Client: What part of the target does this minibinder cover? The target is a short-chain dehydrogenase/reductase superfamily protein from Coccomyxa.

Target sequence: MAAEEGRLAVVVGANRGIGLEISRELQQRGFQVVAACRKSSSELSALPSVTVVEGVDIASQAGCQTLVSALHGRKVALLLVVAGYQHYEKLGDLIADGLRIHFEINAIGPILMAQALRQNLEAGSKVVFLASKMGSIGDGRTGGGLYGYRMSKAALNCGGATMARDLKGDNIAVGLIHPGAVDTDMCRSVRAAMGVPEKDRSKGLLKADDSAQRLLKLVDGLDMTNTGTFWAADTGEVLAW

Starting binder: GDDDYTPEEIDELFDELLEELERTQPDSVDAVLDAMFEFFDEHGVKVFIGMMSDGDLTALTRKGSLHLSDDELRSYIRR

The predicted pose of the binder on its target:
């Protein structure tokens, strides 16, 4: 018998990195997985029993509707919105449109995606947003710069916490999970912008599959008693806002 | 400016950029980034270039975007 027979999971941002590894792990657990992305990868396309939905751009209403249509009204046990964009910024070089685009992709898009799928959520469903320690005022104290990224990830935290309160009466739990310092091109790009030599840019980073497993362990424990919590997957601990 | 182009024309500009990168074969990722910024500056189009969480290099304009996987990006670099 399949272990998670009949349970539907939706992963947005699934083509590579942690989104891909989340999709793989959920499939191995027996979930019916709908993996949404802009453009698939060979790795995602090769996963058995995963339905890939292309053309899903987190920043676009048309992309949200593509995913809604592909779900055919099915109920979703687990929605994971894996979205992030960053480019380096520092004080003196900030450009308003550059700040805005971080908000569009990292905060507004994910919140609107969850709203678009509201009809597919029911009591017992879980919504998870990929958060960032960089969006924490209390725990995100390393260095400066990255104004758009930091501001937009903090906004996501606020939006997700608000959604948790709004959905509490519907018994739908919402979590915000920082995946840890994962060995991704985004993490390496931040380190490069900070002047870290190339040979050190992946030092001490988690592998994406390890991060995905740790993230999903937190998701397993997400329920109405802890809805609206911000966690770090690498430590399993609650992060400060 | 960006007002001078339709979304379809922005997509055409992205195609032209990729053809130019194929032709010029820059010698590094930084050189590709420089070429991308110069290309859009010459066309009067504001562009932001960054990374998506899936690792794609992303060029964003008001009317369209280009996303390159690491493998696609490296395919434009002189070996």
């Amino acid at each position: 018998m399949a272990a998670e027979e009949g349970r539907l999971a939706v992963v947005v941002g699934a083509n590579r990195g942690i989104g891909l590894e989340i999709s793989r792990e959920l499939q191995q657990r027996g979930f019916q997985v709908v993996a949404a992305c802009r453009k698939s990868s060979s790795e995602l396309s090769a996963l058995p029993s995963v339905t890939v939905v292309e053309g899903v751009d987190i920043a676009s209403q048309a992309g949200c509707q593509t995913l809604v249509s592909a779900l055919h009204g099915r109920k979703v046990a687990l929605l994971l919105v894996v979205a992030g964009y960053q480019h380096y910024e520092k004080l003196g070089d900030l450009i308003a449109d550059g700040l805005r685009i971080h908000f569009e992709i990292n905060a507004i898009g994910p919140i609107l995606m969850a709203q678009a799928l509201r009809q597919n959520l029911e009591a017992g469903s879980k919504v998870v947003f990929l958060a960032s320690k960089m969006g924490s005022i209390g725990d995100g104290r390393t260095g400066g710069g990255l104004y758009g990224y930091r501001m937009s990830k903090a906004a996501l935290n606020c939006g997700g916490a608000t959604m948790a309160r709004d959905l509490k009466g519907d018994n739908i739990a919402v979590g915000l999970i920082h995946p840890g310092a994962v060995d991704t091109d985004m993490c390496r790009s931040v380190r490069a912008a900070m002047g870290v030599p190339e040979k050190d840019r992946s030092k001490g980073l988690l592998k994406a599959d390890d991060s995905a497993q740790r993230l999903l362990k937190l998701v397993d424990g997400l329920d109405m008693t802890n809805t609206g919590t911000f966690w770090a997957a690498d430590t399993g601990e609650v992060l400060a806002w | 400016g960006d007002d001078d182009y339709t979304p379809e024309e922005i997509d055409e500009l992205f195609d032209e950029l990729l053809e130019e990168l194929e032709r010029t074969q820059p010698d590094s990722v930084d050189a590709v980034l420089d070429a991308m910024f110069e290309f859009f500056d010459e066309h009067g189009v504001k562009v932001f270039i960054g990374m998506m969480s899936d690792g794609d290099l992303t060029a964003l304009t008001r009317k369209g975007s280009l996303h390159l996987s690491d493998d696609e990006l490296r395919s434009y670099i002189r070996r």

Consultant: It lies along the target's loop from G84 to H87. Nearby are a basic patch with R16, R38 and K39, the hydrophobic I95 and I101, and a helix carrying D185 and M186. All the structures and binding outcomes here are computed, and none is measured.

Client: The first candidate changes the binder's S53→A and L60→Y. S53 hydrogen-bonds to target G84 through both backbone and side chain, and L60 rests on target Y85 and I101. What happens?

Consultant: Computed binding stays about level, so the starting design remains the parent, the best so far. A53 keeps the backbone bond, and Y60 extends to target I105. The serine hydroxyl looks dispensable, though the changes could offset each other.

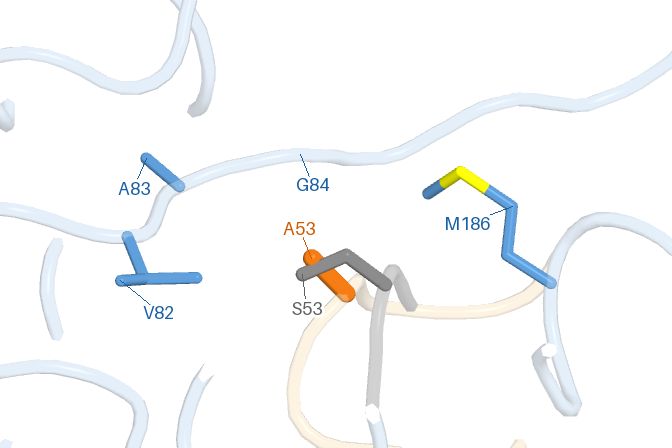
S53→A beside target G84 and M186, with the old side chain gray, the new one orange and target residues blue. Only one of the repeated predictions is pictured each time, with dashes for its possible hydrogen bonds; some don't hold up in repeat predictions, and the text doesn't count them.

Client: What about S53→G with R62→I? The serine bonds to target G84, and R62 forms a salt bridge with target D97.

Consultant: Computed binding goes down sharply, and no reliable pose emerges. Glycine may loosen the loop, while isoleucine cannot pair with an acid. Either could be responsible.

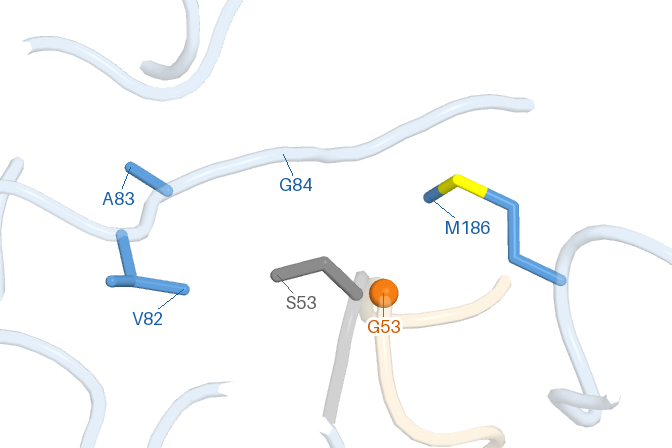
S53→G, overlaid on the parent's pose, near target V82, A83, G84 and M186.

Client: Next are G50→M and L60→A. G50 only grazes target Y85, Q86 and H87, while L60 contacts Y85 and I101.

Consultant: This pair sends computed binding down, with no dependable placement for the binder. Methionine may crowd the strand against the target loop, and alanine would cover less hydrophobic surface.

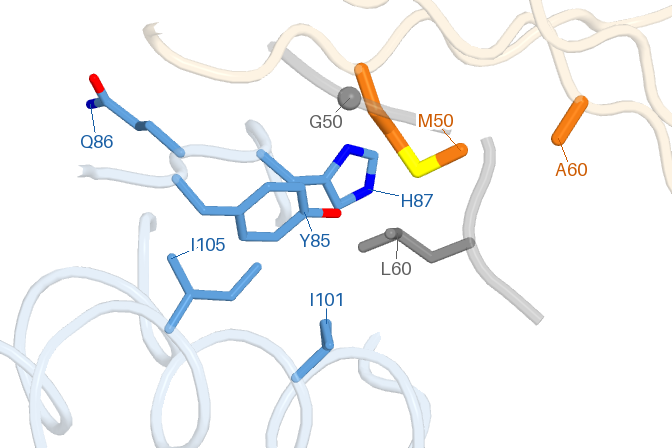
G50→M and L60→A among target Y85, Q86, H87, I101 and I105.

Client: And G50→E with R62→L, replacing that same glycine and the arginine paired with target D97?

Consultant: Computed binding falls a long way, and the pose is uncertain. Both replacements for G50 add bulk, and both for R62 remove its charge. Those are plausible costs, but neither position is tested alone.

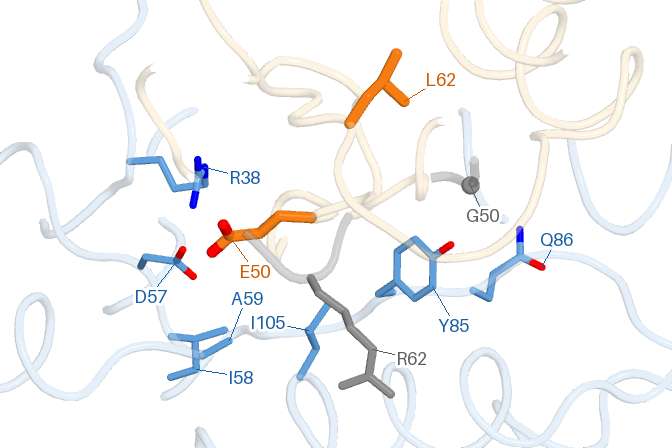
G50→E and R62→L, overlaid on the parent's pose, with target R38, D57, Y85 and Q86.

Client: How about M52→K and R79→N? M52 lies against target Y85, and R79 makes no lasting contact.

Consultant: Computed binding goes up greatly, and this becomes the parent. K52 still lies on Y85, reaches target I105 and forms a salt bridge with target D57, despite target R38 nearby. Lysine probably suits the spot because it combines a hydrocarbon stem with a charged tip. N79 stays clear of the target.

The pose also shifts: binder V29 meets target D185 and binder D30 pairs with target R188, while binder F48 leaves target D97 and G98. K52 is the likelier cause, though it is not isolated.

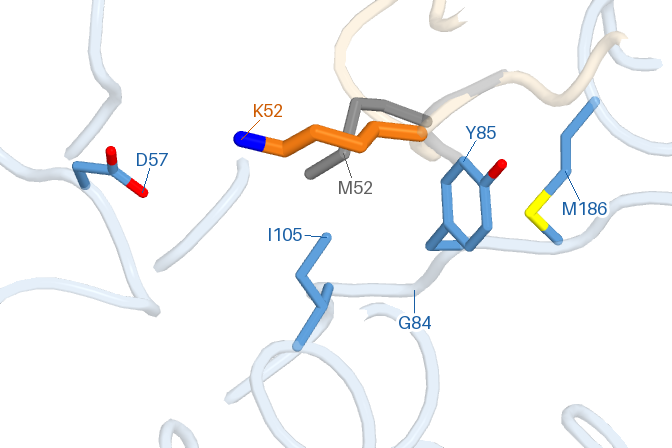
M52→K with target D57, Y85 and I105.

Client: On that parent, what do D54→W and D56→E do? D54's backbone bonds to target N15, and D56 pairs with target R38.

Consultant: They leave computed binding essentially unchanged, so neither is kept. Both interactions survive, and W54 adds packing on target I58, A83 and I105. However, binder K52 loses its bridge to target D57, which may cancel that gain.

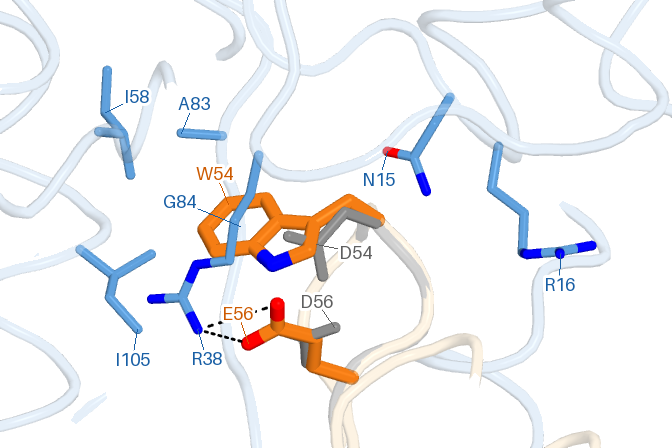
D54→W and D56→E near target N15, R38, I58, A83 and I105.

Client: Now K46→L and F48→L. K46 forms a salt bridge with target D93, and F48 sits against target H87, E89, D93 and I95.

Consultant: There is a steep drop in computed binding, and no trustworthy pose. A charge pair and a broad aromatic face are removed together, so both may contribute.

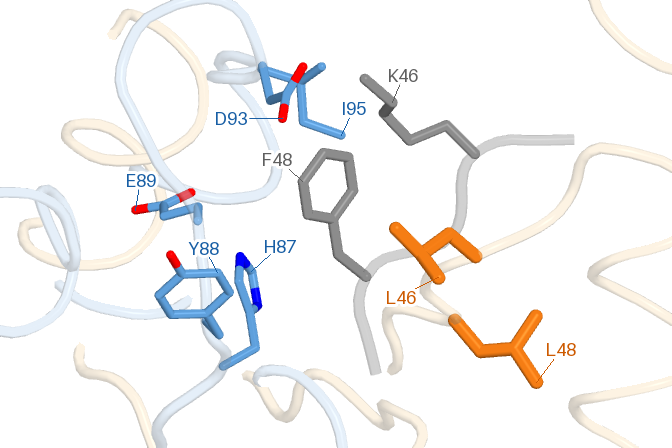
K46→L and F48→L, overlaid on the parent's pose, by target H87, E89, D93 and I95.

Client: What about K46→A with S69→W? K46 is again the partner of target D93, and S69 just brushes target R38.

Consultant: Computed binding goes down heavily. Neither new residue holds a steady contact. Binder R62 picks up D93, but binder F48 loses target E89 and binder D70 stops packing on target R16. Removing the positive charge at 46 is a suspect, although the tryptophan could also disturb the fit.

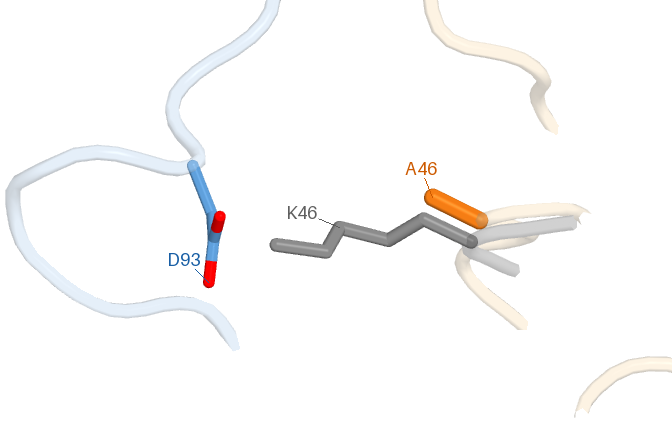
K46→A opposite target D93.

Client: Then M51→I and T58→I? M51 makes a backbone bond with target Q86 and touches D185, M186 and S189. T58 leans on target Y85.

Consultant: Computed binding goes up, and both changes enter the parent. I51 keeps packing on D185 and S189, and its backbone now bonds to S189 in place of Q86. Binder I58 stays on Y85. Isoleucine favors strands and offers that ring a more hydrophobic partner than threonine, which may help, but the credit cannot be divided.

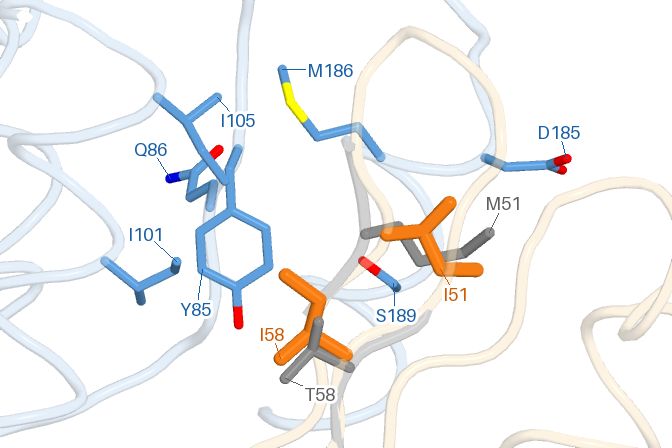
M51→I and T58→I with target Y85, Q86, D185, M186 and S189.

Client: What follows from F48→Y and S53→A? F48 covers target H87, E89, D93 and I95, and S53 bonds to target G84.

Consultant: Computed binding hardly moves, and the parent stands. Y48 keeps those contacts and adds a hydrogen bond to D93's backbone, while A53 retains the backbone bond to G84. Preserving the ring and the backbone pairing seems to be enough.

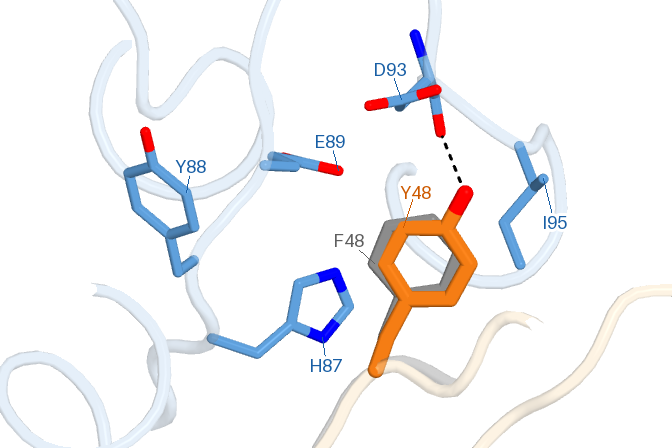
F48→Y against target H87, E89, D93 and I95.

Client: And D34→E with G55→E? D34 pairs with target R201 close to E198, and G55 scarcely reaches target R16.

Consultant: Down goes computed binding, by a wide margin, with no convincing pose. A longer acid at 34 could fit poorly between those charges, or the binder's bend around 55 may need glycine's flexibility.

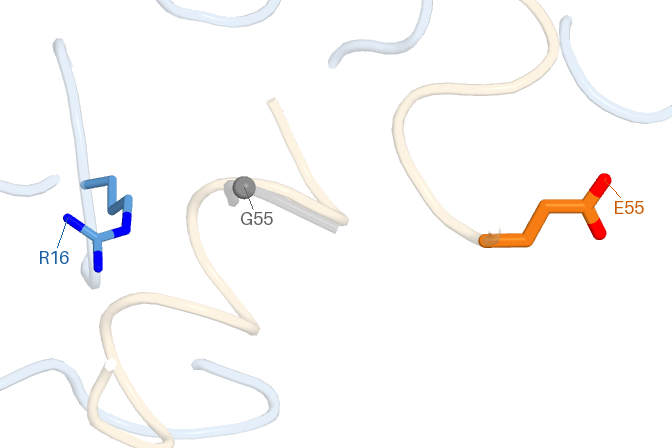
G55→E, overlaid on the parent's pose, near target R16.

Client: How do D30→Y and I51→Y fare? D30 bridges to target R188 and R201 and touches E198. I51 contacts target D185 and S189.

Consultant: Computed binding ends up far lower. Y30 hydrogen-bonds to R188, but the salt bridges are gone. Y51 bonds through its backbone to target Q86 and touches M186. Meanwhile, binder V29 loses target D185, and binder L33 and F37 lose target A192. Added bulk or lost charge may be unseating that binder helix.

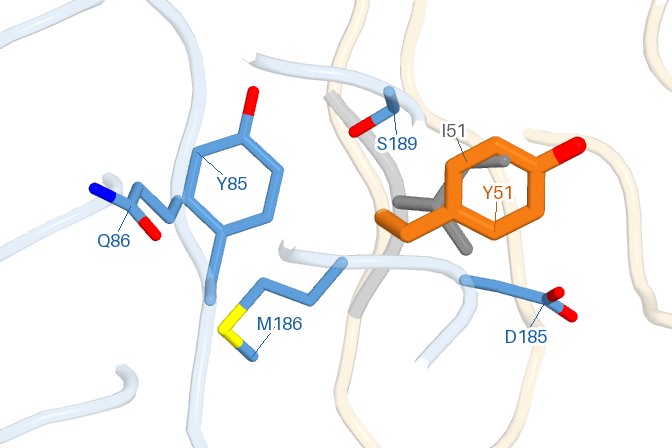
I51→Y among target Q86, D185, M186 and S189.

Client: What of D34→E with L60→F? D34 pairs with target R201, and L60 now only skims the area around target Y85, I95 and I101.

Consultant: The result is a large fall in computed binding. The pose shifts, E34 lands on target Y88, F60 finds no steady partner, and binder L33 leaves target A192. Both candidates with E34 do badly, suggesting that the acid's length matters, though each carries another change.

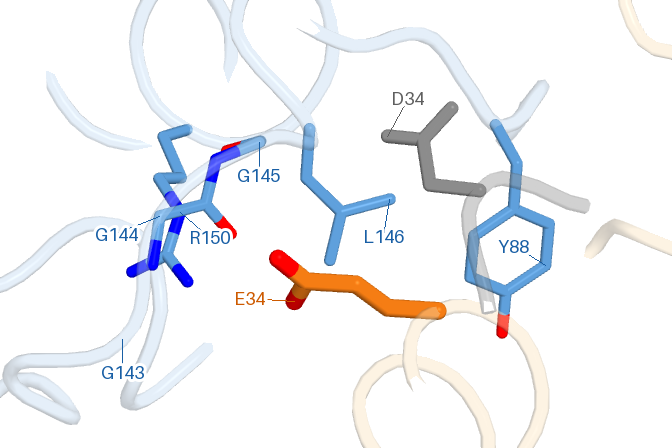
D34→E, with the parent laid onto the new pose, near target Y88, L146 and R150.

Client: Next, I51→N and R74→D. I51 contacts target D185 and S189, while R74 lies against target R16 and forms a salt bridge with D185.

Consultant: Computed binding goes down. N51 keeps packing and adds a side-chain hydrogen bond to S189, but D74 makes no stable contact and binder V29 loses D185. Reversing the charge near that acid may outweigh the new bond, or 51 may prefer a nonpolar residue.

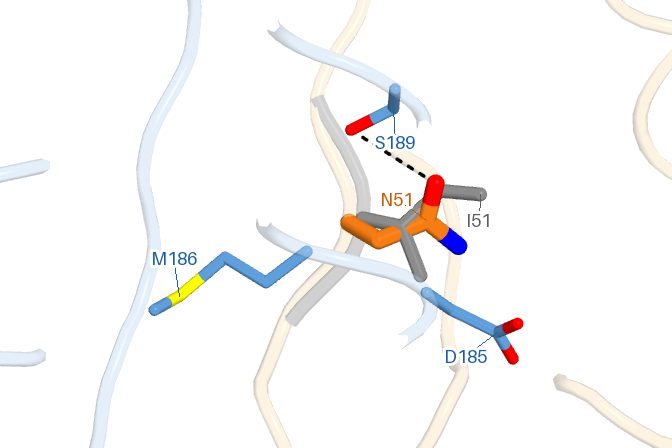
I51→N beside target D185, M186 and S189.

Client: And K46→R with S53→Q, replacing the partners of target D93 and G84?

Consultant: Computed binding holds roughly steady, so the parent is retained. R46 preserves the salt bridge, consistent with charge being what counts there. Q53 keeps the backbone bond and reaches target A83, L130 and M186, apparently finding room but no net benefit.

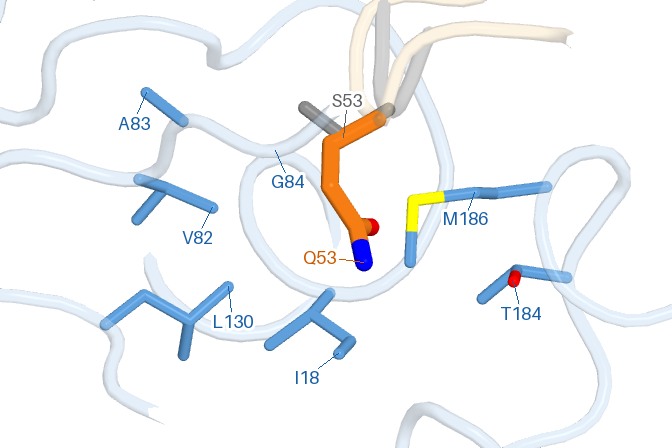
S53→Q with target A83, G84, L130 and M186.

Client: What about F48→L with S69→T? F48 rests on target H87, E89, D93 and I95, and S69 has only marginal contact with target R38.

Consultant: Computed binding drops markedly, leaving no credible pose. Both candidates with L48 do this, whereas tyrosine is tolerated, which points to the aromatic ring. Still, both replacements for S69 also accompany large losses, so that position may contribute.

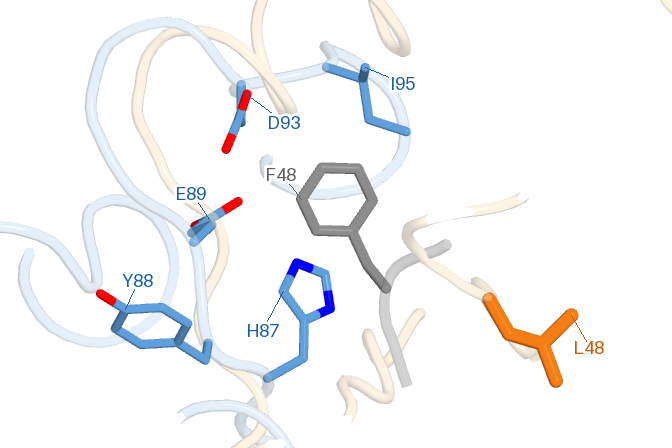
F48→L, overlaid on the parent's pose, by target H87, E89, D93 and I95.

Client: Which design comes out best overall?

Consultant: The one carrying M51→I, M52→K, T58→I and R79→N. Its computed binding is far above the start's, and its interface is predicted with confidence.

Final binder: GDDDYTPEEIDELFDELLEELERTQPDSVDAVLDAMFEFFDEHGVKVFIGIKSDGDLIALTRKGSLHLSDDELRSYIRN

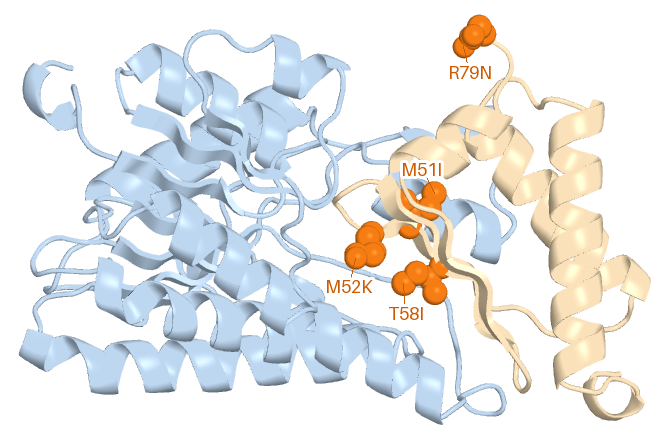
The final complex, with the target pale blue, the binder pale orange and side chains that differ from the start as orange spheres.

Client: So what does this target want from a binder?

Consultant: At the center, the predictions favor lysine at binder 52, spanning target Y85 and I105 to reach D57, together with isoleucines at 51 and 58. Binder 53 pairs its backbone with target G84 and tolerates serine, alanine or glutamine. Toward target D93 and I95, they favor a positive residue at binder 46 and an aromatic ring at 48.

On the other side, binder V29, L33 and F37 supply hydrophobic packing along the target helix from D185 to A193. Complementary charges surround this: binder D30 and D34 face target R188 and R201, binder D56, D70 and D71 face target R38, R16 and K39, and binder R74 faces target D185.

The predictions argue against removing those charges, lengthening binder D34, putting leucine at 48, tyrosine or asparagine at 51, or glycine at 53, and enlarging binder G50, G55 or S69. Because every change comes paired with another, these are leanings, and extra contacts alone do not reliably raise computed binding.